Substitutions in a minibinder against a PTS EIIB type-3 domain-containing protein

The surface that the binder covered on its target, a PTS EIIB type-3 domain-containing protein, was a largely helical patch rich in methionine. It also offered exposed backbone for hydrogen bonding and several charged side chains, mostly arginines. The binder was a helical miniprotein of 94 residues. All structures and binding changes described here were computed, and none was measured in the lab.

Target sequence: MKNILLCCAAGMSTSMLVSRMQKYAADQAIDVEINAISINELDSHLANIDCCLLGPQVKYKLAEVQQKLAPLNIPVAVIDIRDYGMMRGDKVLESALAM

Starting binder: GLKEEEEILKNAKEIAEFNKDEKLFRDYIEVFRVGYGLDKKEVEEIVEKLLKIFKKDPEKRVIFMVKLIKAYKKGELTKEEMLEVFREIIRELQ

Predicted complex (target, then binder):
């Protein structure tokens, strides 16, 4: 089971994207856990994550998050803005699995 | 083809319904403002115009999303191109 953490800006909703990622995982019988948090909560959510995805709206924090997660061997990537805008849960999940 | 157009329309309807709430719509557009580095005041003007259009004709929320998805599928956009996409859509919907 791969544990995927999504980090977005405070006060923004990612529930539709996460729901579509979860639906795709279920349809493909892929064993994942997907959690979304405000990027401000990152320090309290570092346990048991395998990869971290940043929403496009917080891509300016990529270097900071990479430095924080590198000692834990957790890869970090920014969600493609077009995949986010089109709510392509399948593309976002496949990207996380390839990390 | 017809299958791709049907998929775009279905997706547009679902995203438009999700973003029916004004706060969620503003959050959705804010992703593109920050992601493309668009000017805050220009995007605020765009959002206010779109909300007025949607209030007058709610079906235009779906039409807006169809046009936006098609613009994204054409390829990578520069900051200026993304801003122009929003402005062109507004001109077409008004």
């Amino acid at each position: 089971m791969k544990n995927i953490l999504l980090c977005c800006a405070a006060g923004m909703s990612t529930s539709m994207l996460v729901s579509r990622m979860q639906k795709y995982a279920a349809d493909q019988a892929i064993d994942v856990e997907i959690n979304a948090i405000s990027i401000n909560e990152l320090d309290s959510h570092l346990a048991n994550i395998d990869c971290c995805l940043l929403g496009p709206q917080v891509k300016y924090k990529l270097a900071e998050v990479q430095q924080k997660l590198a000692p834990l061997n957790i890869p970090v990537a920014v969600i493609d803005i077009r995949d986010y805008g089109m709510m392509r849960g399948d593309k976002v999940l496949e990207s996380a699995l390839a990390m | 083809g017809l299958k791709e157009e049907e998929e775009i329309l279905k997706n547009a309807k679902e995203i438009a319904e999700f973003n029916k709430d004004e706060k969620l719509f503003r959050d959705y557009i804010e992703v593109f403002r920050v992601g493309y580095g668009l000017d805050k005041k220009e995007v605020e003007e765009i959002v206010e115009k779109l909300l007025k259009i949607f209030k007058k004709d709610p079906e235009k929320r779906v039409i807006f999303m169809v046009k936006l998805i098609k613009a994204y599928k054409k390829g990578e956009l520069t900051k200026e191109e993304m801003l122009e996409v929003f402005r062109e859509i507004i001109r077409e919907l008004q």

In the starting model, binder helix 1 laid I15 and F18 against the target's methionines, while its N11 and E14 engaged target R20. Helix 2 covered the surface around target P56, I81 and G85, and helix 4 and the following loop reached target R82 and M86. Each candidate was made from the best design so far, the incumbent, and compared with it. Substitutions always refer to the binder.

Y28->W was disfavored by the calculation. In helix 2, the tyrosine had hydrogen-bonded to the backbone of target G85 and rested against G85 and M87. Tryptophan kept the hydrogen bond but lost the packing, and nearby binder contacts with the methionines shifted. The larger ring probably fitted less well against this stretch of backbone.

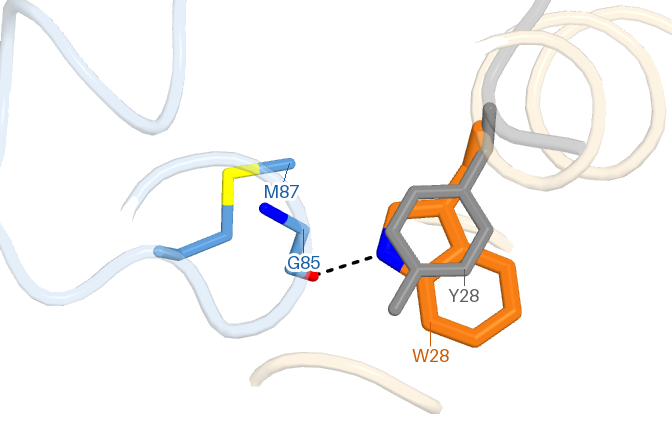
Y28->W beside target G85 and M87, with the old side chain in gray, the new one in orange and target residues in blue. Only one of the repeated predictions is pictured each time, with dashes for its possible hydrogen bonds; a bond that most other predictions lack is treated as absent in the text.

N19->L came out ahead in the prediction and became the incumbent. Neither side chain at this helix 1 position made steady contact with the target, but binder D27 now lay against target S13 and hydrogen-bonded to its side chain and backbone. The benefit was presumably indirect, perhaps because leucine helped seat the binder's helices against each other.

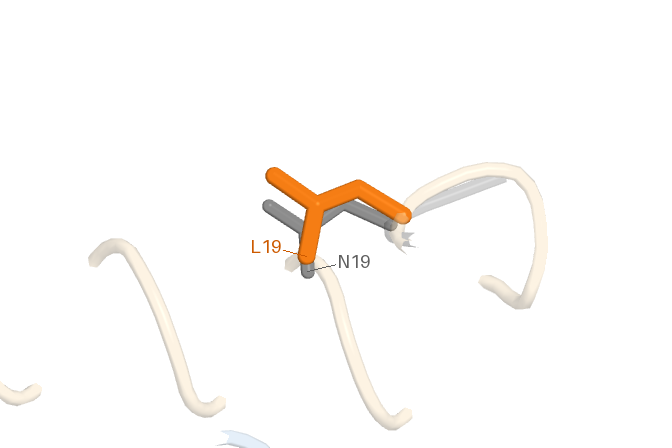
N19->L, with no target residue close enough to be drawn.

F18->Y/D27->S came out behind in the prediction. The new tyrosine in helix 1 stayed on target M16, reached M87 and hydrogen-bonded to S13 and S15. Serine in helix 2, however, only grazed target G11, M12 and S13, giving up the aspartate's hydrogen bonds. Either that loss or the cost of burying the tyrosine hydroxyl could have outweighed the new contacts.

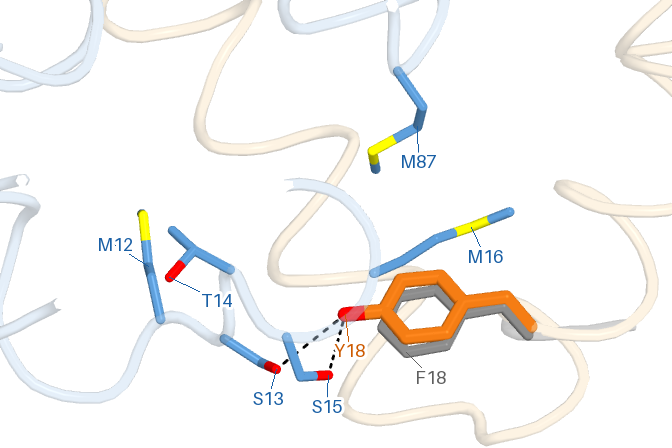
F18->Y among target M12, S13, T14, S15, M16 and M87.

I15->R/I69->L was predicted to be very harmful. The complex could not be placed reliably, so no new contacts could be read. In the incumbent, binder I15 sat among target M16, M86 and M87, and binder I69 touched M86 from helix 4. Putting a charged arginine into that nonpolar cluster was the likelier cause, although the substitutions were not separated.

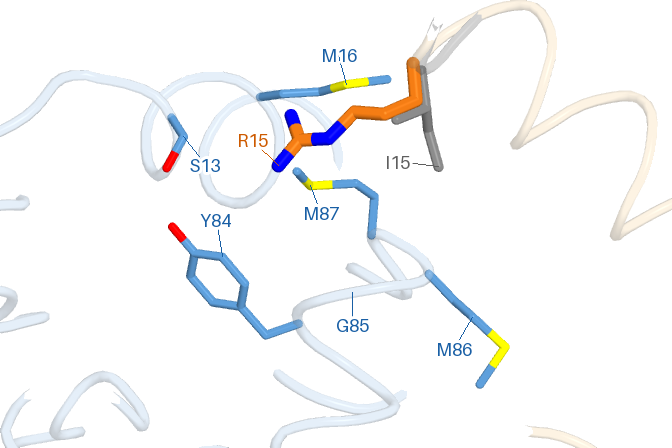
I15->R laid onto the earlier design's pose, with target S13, M16, Y84, G85, M86 and M87.

Y72->L/E76->D was favored by the calculation and was carried forward with N19->L. Leucine in helix 4 preserved the tyrosine's contacts with target R82 and M86 and added G85. In the following loop, the glutamate had been only brushing target R82, whereas aspartate formed a salt bridge with it, despite lying near the like charge of target D80. Binder D27 also gained a hydrogen bond to the backbone of target M12. Closer packing, better charge pairing or both may have contributed.

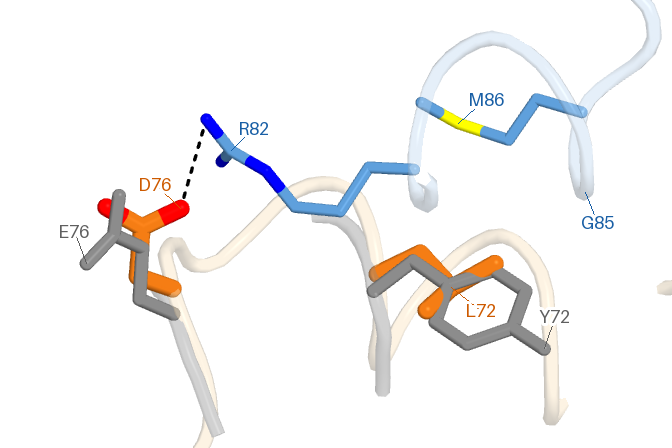
Y72->L/E76->D beside target R82, G85 and M86.

E14->Q/I15->F was expected to be a much weaker binder. Glutamine reduced the salt bridge with target R20 to a hydrogen bond. Phenylalanine met the same target methionines as isoleucine, while binder D27 lost contact with target G11. Removing the charge could have been costly, as could crowding a rigid ring into the space of a branched side chain.

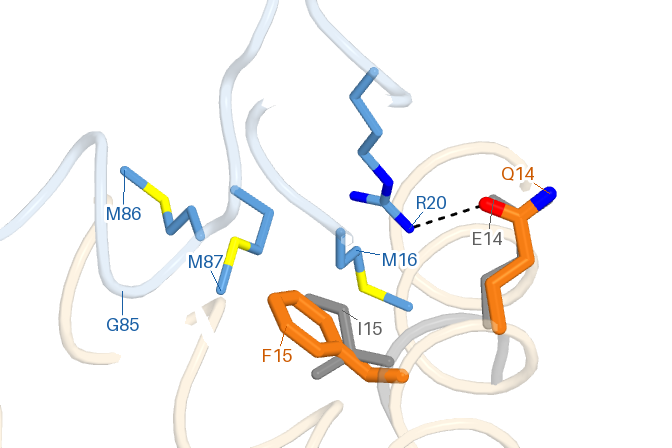
E14->Q/I15->F with target M16, R20, G85, M86 and M87.

E14->D/K73->Q was predicted to be harmless but no better, so the incumbent stayed. Aspartate maintained the salt bridge with target R20, suggesting that the flexible arginine could accommodate a shorter acid. Glutamine in helix 4 still lay against target M86 and removed the lysine's positive charge from near target R88, with no net benefit for the pair.

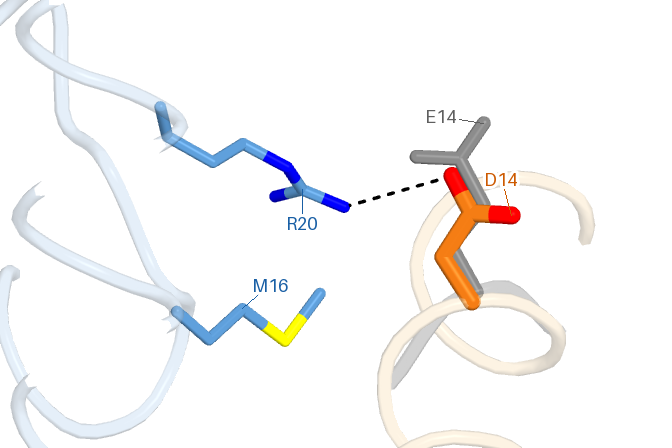
E14->D near target M16 and R20.

I69->V came out level in the prediction and was not kept. Valine is a carbon smaller than isoleucine but still reached target M86, so this helix 4 contact apparently did not need the extra bulk.

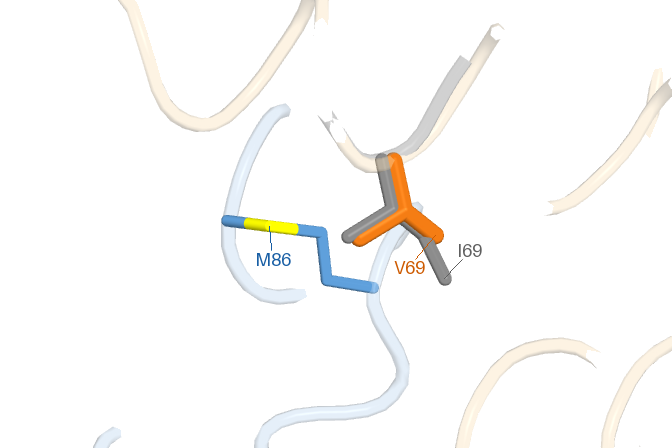
I69->V beside target M86.

L24->A made little difference to the calculation, and the incumbent stood. Shortening this helix 2 side chain removed its contact with target M12, but binder D27 and E30 settled against that methionine, and binder K23 hydrogen-bonded to the backbone of target G11. Some contacts from binder F18 and D27 disappeared. This part of the interface seemed able to trade one arrangement for another.

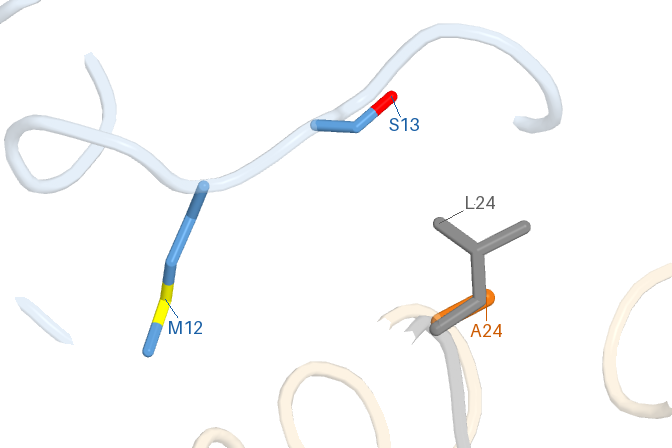
L24->A near target M12 and S13.

N11->H/I15->A came out far behind in the prediction. The asparagine had linked target R20 and the backbone of M86 through hydrogen bonds, whereas histidine only skimmed those residues and R88. Alanine retained target M87 but fell short of M16 and M86, and binder F18 and D27 loosened around target S13. Helix 1 had lost polar anchoring and nonpolar packing together, and either could have driven the result.

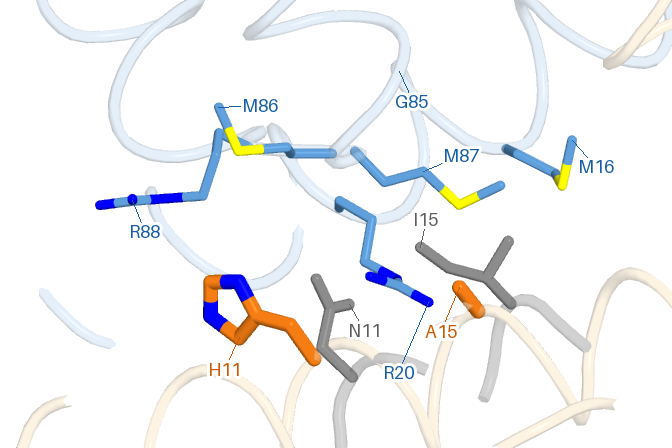
N11->H/I15->A with target M16, R20, G85, M86, M87 and R88.

F32->Y/E59->K was predicted to be neutral and was not adopted. The phenylalanine in helix 2 had rested on target G85, while tyrosine made only glancing contact with G85 and I81. Binder position 59, in helix 4, had no lasting target contact with either charge, which probably explained why the reversal was tolerated.

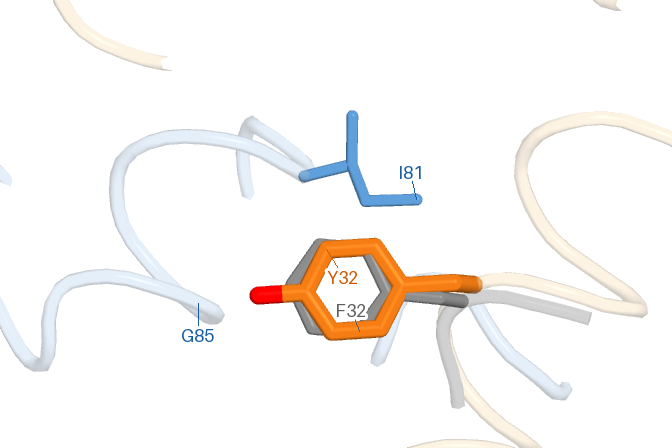
F32->Y beside target I81 and G85.

L24->I was neither favored nor disfavored by the calculation, and leucine remained. The contact moved from target M12 to neighboring S13. As with alanine, the result suggested that packing on M12 from this position was dispensable.

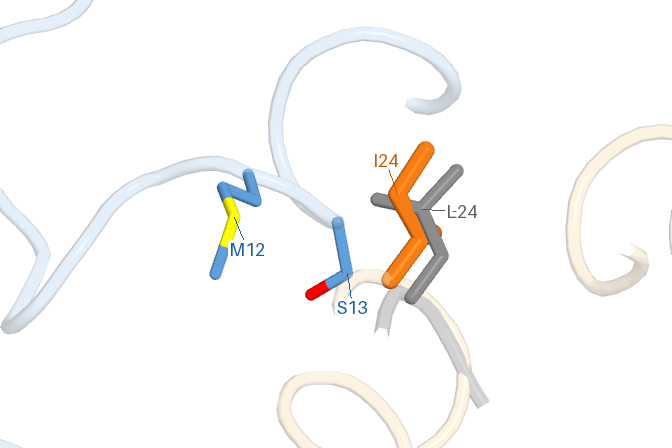
L24->I near target M12 and S13.

I15->V/F18->T was expected to be a weaker binder. Valine held on to target M16 and M87 but lost M86, and threonine kept M16 but lost S13. Binder D27 also gave up its contact with target G11 and its hydrogen bonds to the target backbone. Shrinking both helix 1 side chains probably left the methionine patch underfilled, though their separate shares were unknown.

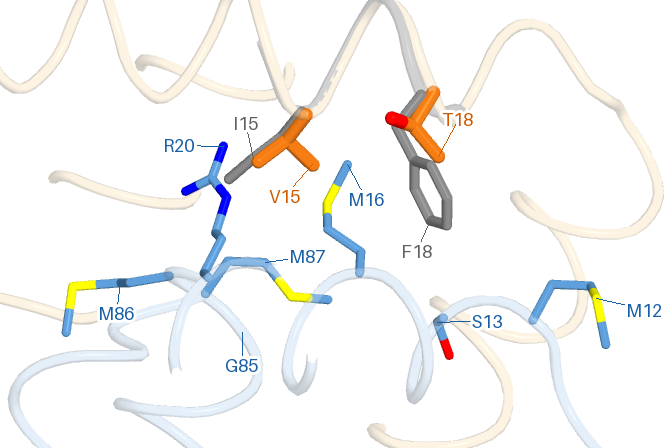
I15->V/F18->T with target M12, S13, M16, R20, G85, M86 and M87.

L24->F came out about even in the prediction and did not replace the incumbent. The ring extended beyond target M12 to S13 and M16. Meanwhile, binder F18 lost target S13, binder L72 lost target R82, and binder K73 was no longer near target R88. Broader contact at this position may simply have been offset elsewhere.

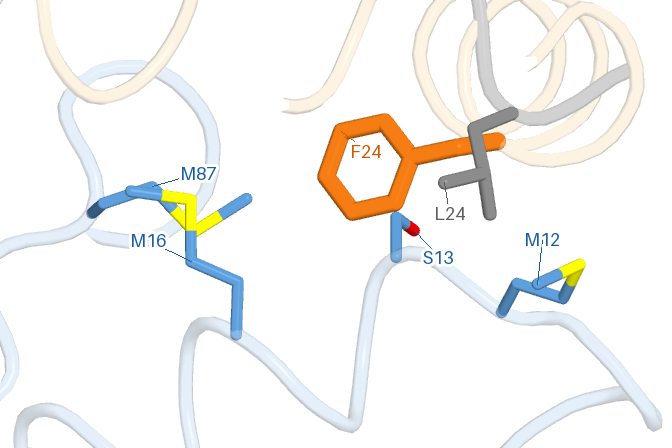
L24->F among target M12, S13, M16 and M87.

D27->L was predicted to be harmless, without a gain, and was not retained. The aspartate had touched target G11 and hydrogen-bonded to the M12 and S13 backbone and the S13 side chain. Leucine replaced all of this with packing against target A10 and S13. Polar groups must shed water to form interface hydrogen bonds, which may explain why nonpolar contact served as well. Lost hydrogen bonds alone were therefore an unlikely explanation for the earlier F18->Y/D27->S result.

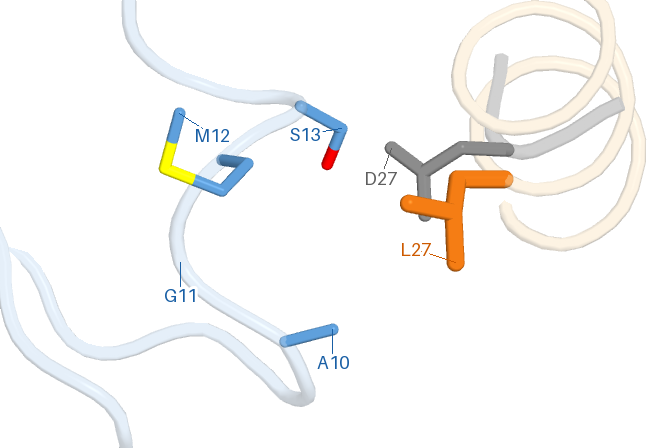
D27->L beside target A10, G11, M12 and S13.

V31->L left the prediction essentially unchanged, so valine stayed. From helix 2, leucine kept the contacts with target P56 and Y84 and extended to Q57 and I81. Around target G11 to S13, binder K23, D27 and E30 gained contacts while F18, L24 and D27 lost others. There appeared to be room for a larger side chain, but no net reward for it.

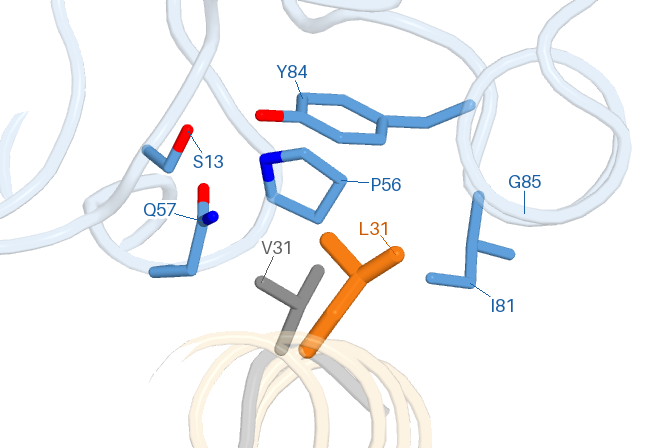
V31->L with target S13, P56, Q57, I81, Y84 and G85.

N11->F/I69->V was strongly disfavored by the calculation. Phenylalanine could not reproduce the asparagine's hydrogen bonds to target R20 and the M86 backbone, and it scarcely reached R20 and R88. Valine stayed on target M86, while binder D27 lost its bond to the backbone of target M12. Because I69->V alone had been neutral, N11->F was the probable cause, consistent with the earlier candidate that carried histidine there.

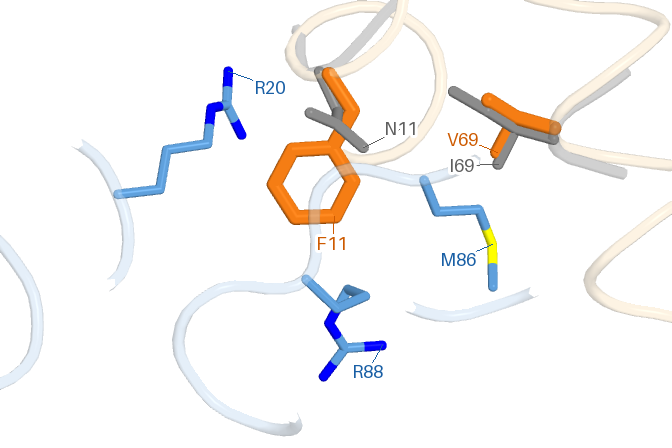
N11->F/I69->V near target R20, M86 and R88.

E14->D/D27->E was on a par with the incumbent in the prediction and was not taken forward. Aspartate again preserved the salt bridge with target R20. Glutamate kept the contact with target G11 and the hydrogen bonds to the M12 and S13 backbone, losing the bond to the S13 side chain. Both positions seemed to tolerate a change in the length of the acid.

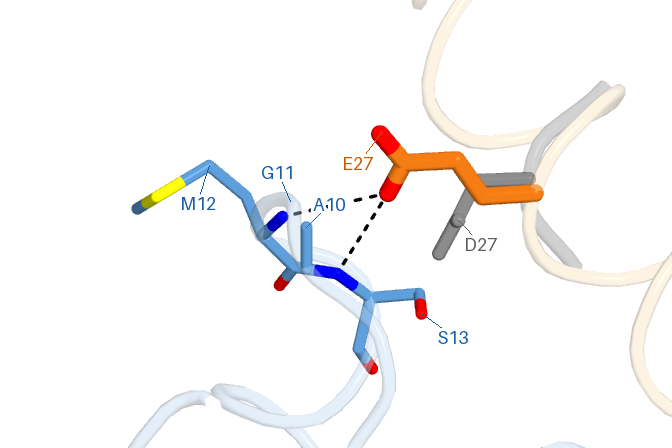
D27->E beside target A10, G11, M12 and S13.

The best design overall carried N19->L/Y72->L/E76->D. It came out far ahead of the starting binder in the prediction, and its interface was modelled with confidence.

Final binder: GLKEEEEILKNAKEIAEFLKDEKLFRDYIEVFRVGYGLDKKEVEEIVEKLLKIFKKDPEKRVIFMVKLIKALKKGDLTKEEMLEVFREIIRELQ

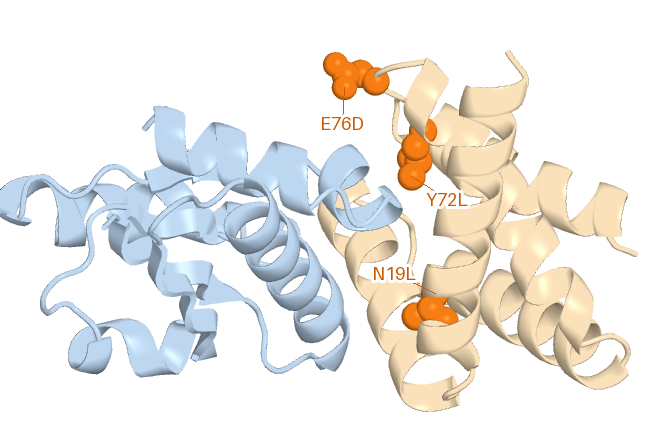
The whole final complex, with the target in pale blue, the binder in pale orange and the side chains that differ from the start as orange spheres.

The predictions favored a binder that covered target M16, M86 and M87 with closely fitting nonpolar side chains and placed polar partners beside them. Helix 1 appeared to carry the interface, with isoleucine at 15 and phenylalanine at 18 on the methionines, asparagine at 11 linking target R20 to the M86 backbone, and an acid of either length at 14 facing R20. Most of that evidence came from paired substitutions, and it was clearest for position 11. Elsewhere on the binder, the calculation preferred tyrosine at 28 against target G85, leucine at 19 away from direct contact, and leucine at 72 together with aspartate at 76 beside target R82.

Binder positions 24, 31 and 69 accepted other nonpolar side chains, and position 27 accepted either acid or leucine, all without predicted gain. The changes to avoid, according to the predictions, were an aromatic ring at 11, tryptophan at 28, and combinations that made position 15 charged, aromatic or smaller, neutralized the acid at 14, or put a hydroxyl-bearing side chain at 18.